Scientist: The target is an Alba-like domain-containing DNA/RNA-binding protein from Clavispora lusitaniae, possibly just one domain: MLSEKDKLLEVISEELDAFTSDSRNDYLEAAKKLGVTAKVDEAVVIIGNEPAPKYVASCTELLQKYKVVLLAASGRNLQKLVGVAEQIKHASNSQISQFNKVSTQPSLINPAYRAEQSMKNVQVFFGDDTASQSDTPSQSDSASAALREIRGHKVYDVPCLRIILAQNTDIPANGLSGWSLQKS

The starting minibinder is: SKEKIKELKRILRKLYYGRGEKYEEEAREKLKEFFPDEERVDRIVKVFMKAQDFGIFDVLFDRVIELYEEQ

Predicted starting complex, target first:
Amino acid sequence: MLSEKDKLLEVISEELDAFTSDSRNDYLEAAKKLGVTAKVDEAVVIIGNEPAPKYVASCTELLQKYKVVLLAASGRNLQKLVGVAEQIKHASNSQISQFNKVSTQPSLINPAYRAEQSMKNVQVFFGDDTASQSDTPSQSDSASAALREIRGHKVYDVPCLRIILAQNTDIPANGLSGWSLQKS
Amino acid sequence: SKEKIKELKRILRKLYYGRGEKYEEEAREKLKEFFPDEERVDRIVKVFMKAQDFGIFDVLFDRVIELYEEQ
């Protein structure tokens, strides 16, 4: 009845729910310690497909509204998240503190999966004649991509980043337990 | 066929990058041409909408192609 592929989609859906729920729980705990109240559904923003400027604009407004926001991303969106957080701080006239929380999570989603890039790598490796004239390899990228394609159901350790931005908030001397205060 | 796969990708890109009930309703109707099992269509639509904030279209699309080719 329910195929193995259908079950895989359900597991992915559950992983996405858990990431959102964990991020909301992290926010609520931090907000309590920082003495703020917010609508958690609004104050927690997952960085995904939208262009970075859109996140910068919306999160700047939310930061002004709630004084504390949490930005979260996993896998391929980590770099965008870092850039968005920096742009929010750069554009602000207010003092903004940044707390970081790095983790890994098991996932069925390959964080290096790039179907277009994988095809290009294969063409470079196999599409030029058979011989590589240099064995000075960046072989780890090509081998890793091929291995992950073969292991389509492999469980990956996916990096996750959560960033709390706090505007004009008195920060305890010891910061937030479990978070790293970023130096200015 | 390649033409069917291109159309399927177009439908799912519209669902994934579009937001709102209009795109969900269009996808549900059009996906019935590719998947006779309504529960499977519902599952695909729901996961693509949920994943809009996660940047994993290609991962999900490849799983849908595998489902389509198994039929």

How does it sit?

Colleague: Binder helix 3 runs along the target helix bearing Asp6, Glu10 and Asp17. Helix 4 meets target Lys5, Ile12, Leu16 and Tyr113, while helix 1 reaches target Asn49. The structures and every gain, loss or neutral effect are computed, not measured.

Scientist: What does Y16F/D62N/L67F do?

Colleague: It is predicted to be harmful. The pose shifts, and binder positions 16 and 62 lose hydrogen bonds to target Asn49 and Tyr113. That may outweigh binder Phe67's added contact with target Leu9.

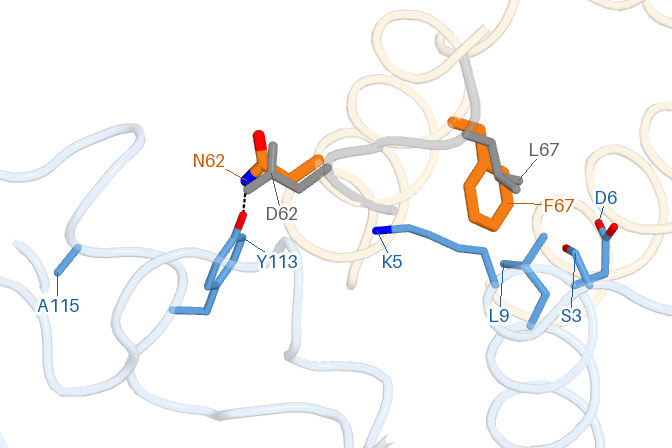
L67F and D62N near target Lys5, Leu9 and Tyr113, with old side chains gray, new ones orange and target residues blue. Only one of the repeated predictions is pictured each time, with dashes for its possible hydrogen bonds; the description keeps to bonds found in a majority of the models.

Scientist: And K9R/Q52K/D53N/R63I?

Colleague: A predicted gain, making this the current lead. In helix 4, Arg63 touches only target Leu8, whereas isoleucine also reaches target Lys5 and Leu9, plausibly suiting those leucines. The other three positions keep their contacts or lack of them, though no mutation is isolated.

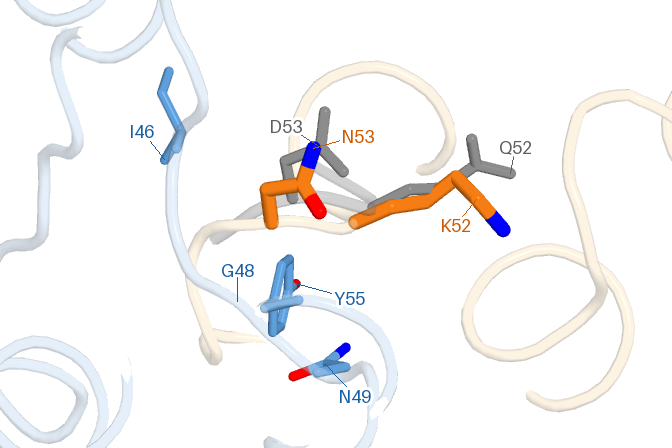
D53N and Q52K near target Ile46 and Asn49.

Scientist: How does R40Y/F54M/L60V/D62Y fare on that lead?

Colleague: It is predicted to be very damaging. Binder position 40 trades its salt bridge to target Asp6 for a hydrogen bond and packing. In helix 4, Met54 loses target Ile46 and Tyr62 loses the hydrogen bond to target Tyr113. Any of these could contribute.

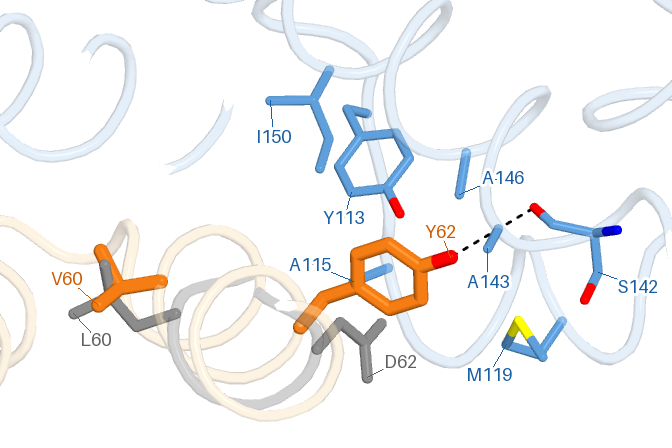
D62Y and L60V with target Tyr113 and Ile150.

Scientist: What about L60Y/E66Q/L67I?

Colleague: This design is expected to be a weaker binder. Neutralizing Glu66 in helix 4 removes its salt bridge to target Lys5. Binder Tyr60 still meets target Ile12 and binder Ile67 adds target Leu9, but the pose shifts.

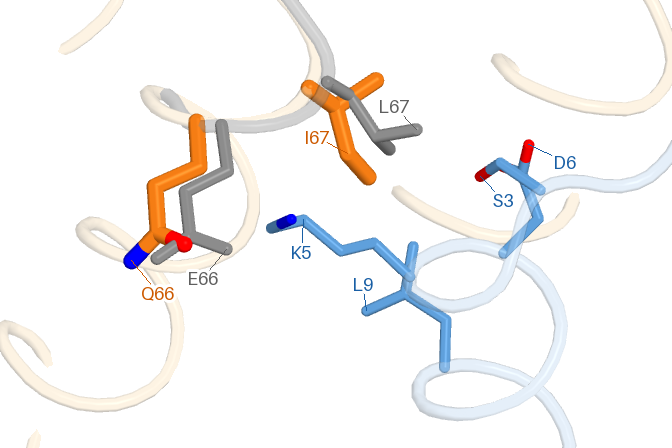
L67I and E66Q near target Lys5 and Leu9.

Scientist: And R43K/A51V/F54Y?

Colleague: A large predicted loss. In helix 3, Arg43 pairs with both target Asp6 and Glu10; lysine, with its smaller charged group, keeps only Glu10. Binder Val51 gains packing against target Leu16, while binder Tyr54 exchanges contact with target Phe19 for a hydrogen bond to target Thr20.

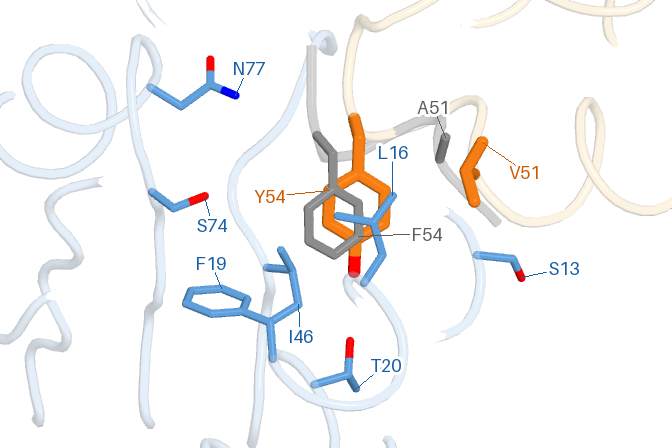
F54Y and A51V near target Leu16, Phe19 and Thr20.

Scientist: What happens with R40F/R43E/N53R?

Colleague: It is predicted to diminish binding sharply. Binder positions 40 and 43 lose their salt bridges, and Glu43 puts negative charge beside target Asp6, probably repelling it. Binder Arg53 keeps the loop's contact with target Ile46.

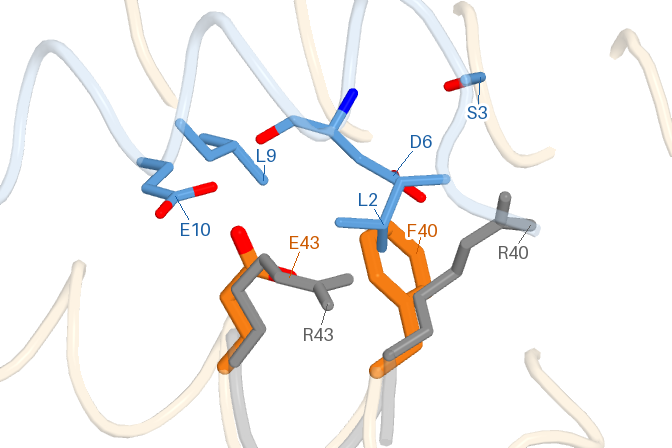
R43E and R40F near target Asp6, Leu9 and Glu10.

Scientist: And Y17R/R40F/R43K?

Colleague: That is predicted to be damaging. Binder Phe40 lies against target Asp6 and Leu9, and binder Lys43 pairs with target Glu10, but neither offers Asp6 a salt bridge. In helix 1, position 17 largely lets go of target Asn49.

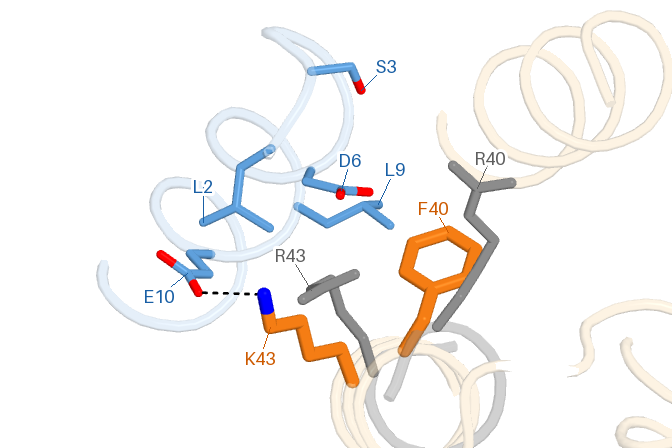
R43K and R40F near target Asp6, Leu9 and Glu10.

Scientist: What does F54Y do alone?

Colleague: It gives a predicted loss. The ring keeps target Leu16 and Phe19 but loses target Ile46. The added hydroxyl may be awkward in this mostly hydrophobic patch.

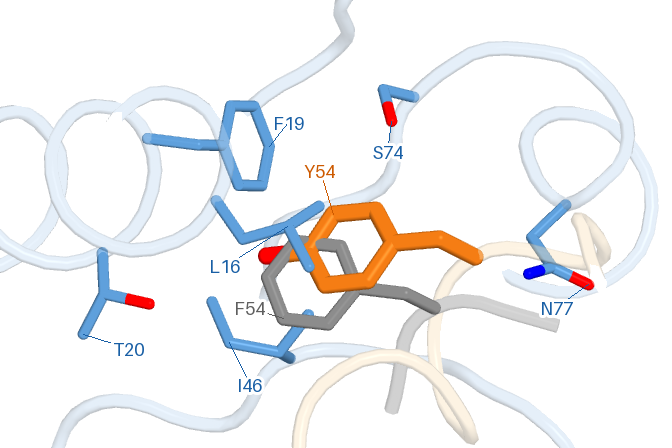
F54Y near target Leu16, Phe19 and Ile46.

Scientist: How about N53D/F54P/G55N?

Colleague: It is predicted to be tolerated, with little change, so the current lead stays. Binder positions 53 and 54 give up their hydrophobic packing. In a shifted pose, however, binder Asn55 hydrogen-bonds to target Arg76 and the backbone of target Pro111, and binder Asp58 pairs with target Arg114. These may compensate.

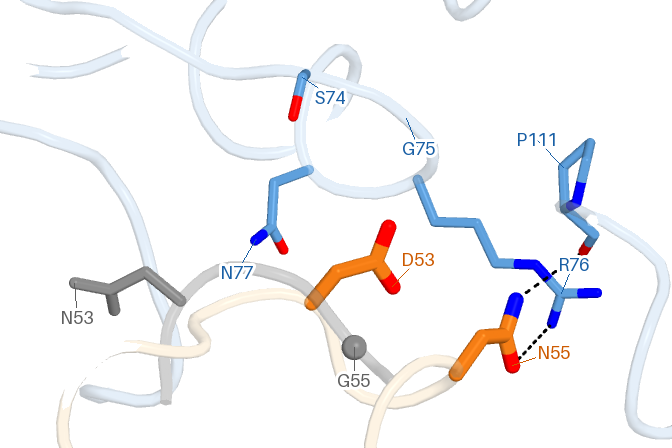
G55N and N53D near target Arg76 and Pro111, with the old binder laid onto the new pose.

Scientist: And R13E/R19K/G55N?

Colleague: This is predicted to be helpful and becomes the current lead. Binder Gly55 only grazes target Arg76, whereas Asn55 makes a backbone hydrogen bond with it. Binder Arg19, in a loop, sits near target Lys54, so its replacement, which has no lasting contact, may ease repulsion. Binder position 13 stays off the interface. The credit can't be divided.

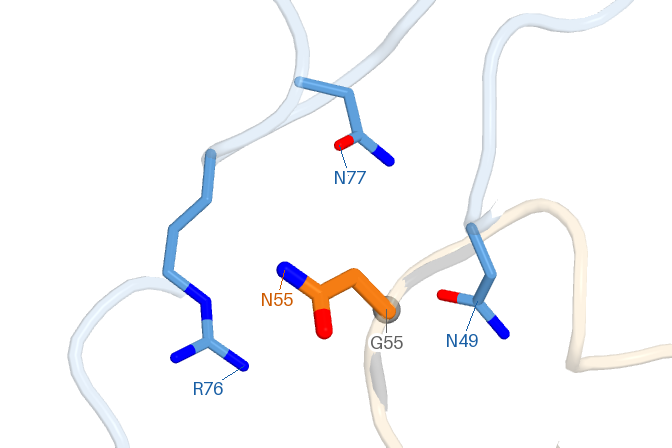
G55N near target Arg76 and Asn77.

Scientist: What about L67M?

Colleague: It is predicted to be harmless but no improvement, and isn't kept. Late in helix 4, methionine adds target Asp6 and Leu9 to the existing contact with target Lys5. Touching more doesn't necessarily help.

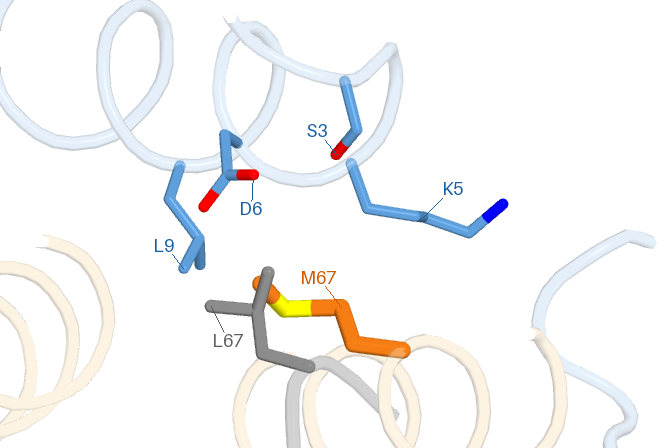
L67M near target Lys5, Asp6 and Leu9.

Scientist: And N53R/F54Y/L67V?

Colleague: It is expected to be a much weaker binder. All three positions keep their partners, including target Leu16, Phe19 and Ile46 for binder Tyr54, so the contacts don't explain the drop.

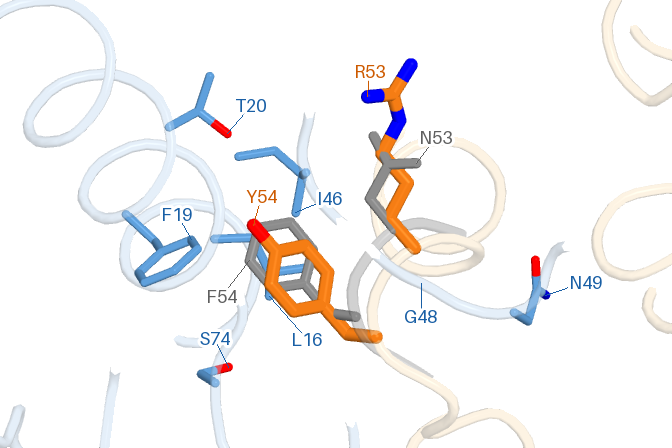
F54Y and N53R near target Leu16, Phe19 and Ile46.

Scientist: What does D58E do?

Colleague: It is predicted to boost binding and is carried forward. In helix 4, glutamate keeps target Tyr113 and adds a salt bridge to target Arg114, probably through its longer reach. The pose also shifts, with binder Lys52 settling against target Ile46 and Gly48 and binder Phe54 leaving target Leu16.

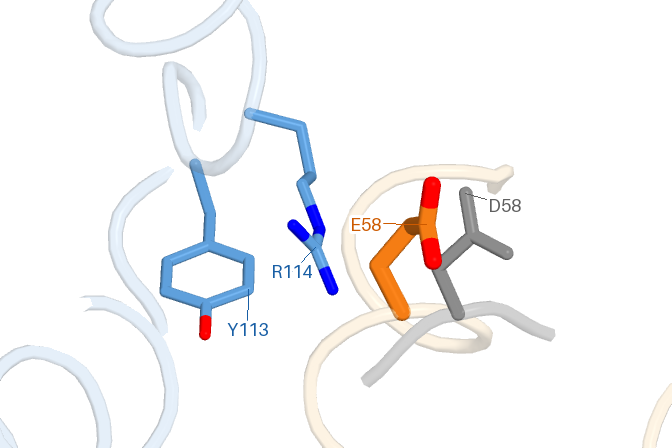
D58E near target Tyr113 and Arg114.

Scientist: And R43Y/I44V/E66S?

Colleague: A predicted loss. Binder Tyr43 still touches target Leu9 and Glu10 but cannot form arginine's salt bridges. Binder Ser66 holds target Lys5 by a hydrogen bond instead of a charge pair. Binder position 44 only brushes target Leu9 either way, and the pose moves.

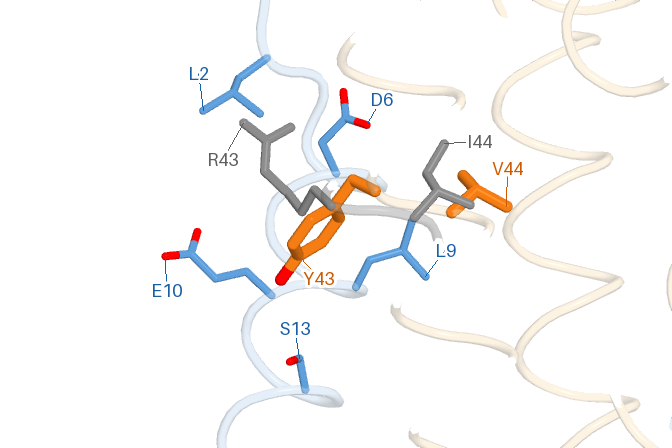
R43Y and I44V near target Asp6, Leu9 and Glu10.

Scientist: How does I63Y fare?

Colleague: It is predicted to be harmful. Tyrosine keeps target Lys5 and Leu9 and adds target Leu8 and Ile12. Yet binder Arg43 loses packing, and binder Glu70 loses its salt bridge to target Lys5, suggesting that the bulky ring disturbs its surroundings.

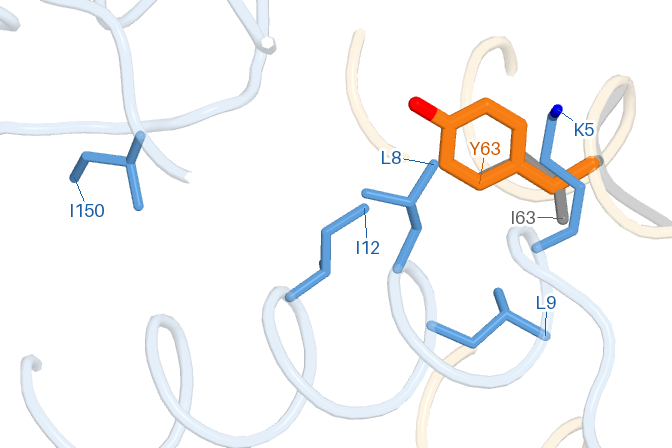
I63Y near target Lys5, Leu8, Leu9 and Ile12.

Scientist: Which design is best overall?

Colleague: The one carrying K9R/R13E/R19K/Q52K/D53N/G55N/D58E/R63I, a large predicted gain over the start, with a confidently modelled interface: SKEKIKELRRILEKLYYGKGEKYEEEAREKLKEFFPDEERVDRIVKVFMKAKNFNIFEVLFDIVIELYEEQ

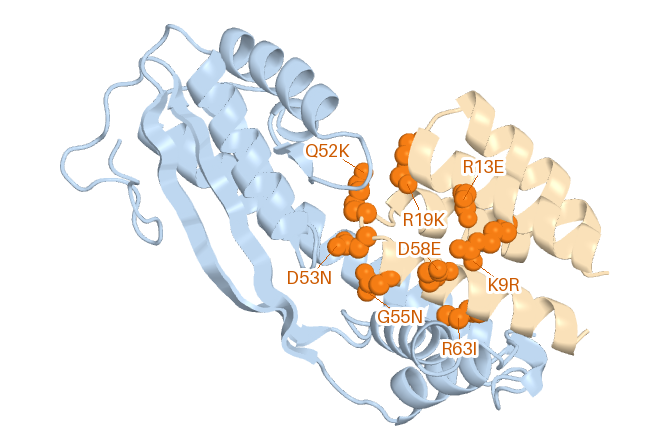
The final complex, with the target pale blue, the binder pale orange and side chains that differ from the start as orange spheres.

Scientist: So what does this target want?

Colleague: The predictions favor complementary charges around a hydrophobic center. Binder Arg40, Arg43 and Lys50 face target Asp6, Glu10 and Asp17. Binder Glu66 and Glu70 pair with target Lys5, while binder Glu58 and Asp62 engage target Tyr113 and Arg114. Of these, only Glu58 is supported by a lone mutation.

Between them, aliphatic binder residues Ile56, Leu60 and Ile63 cover target Leu16, Ile12 and Leu9. Binder Asn53 and Asn55 hydrogen-bond to target backbone, and binder Tyr16 and Tyr17 rest against target Asn49.

The predictions disfavor tyrosine at binder position 63, and at 54, although proline there is tolerated with other mutations and a shifted pose. They also disfavor every design replacing binder Arg40, Arg43, Asp62 or Glu66, though those replacements always come with other mutations.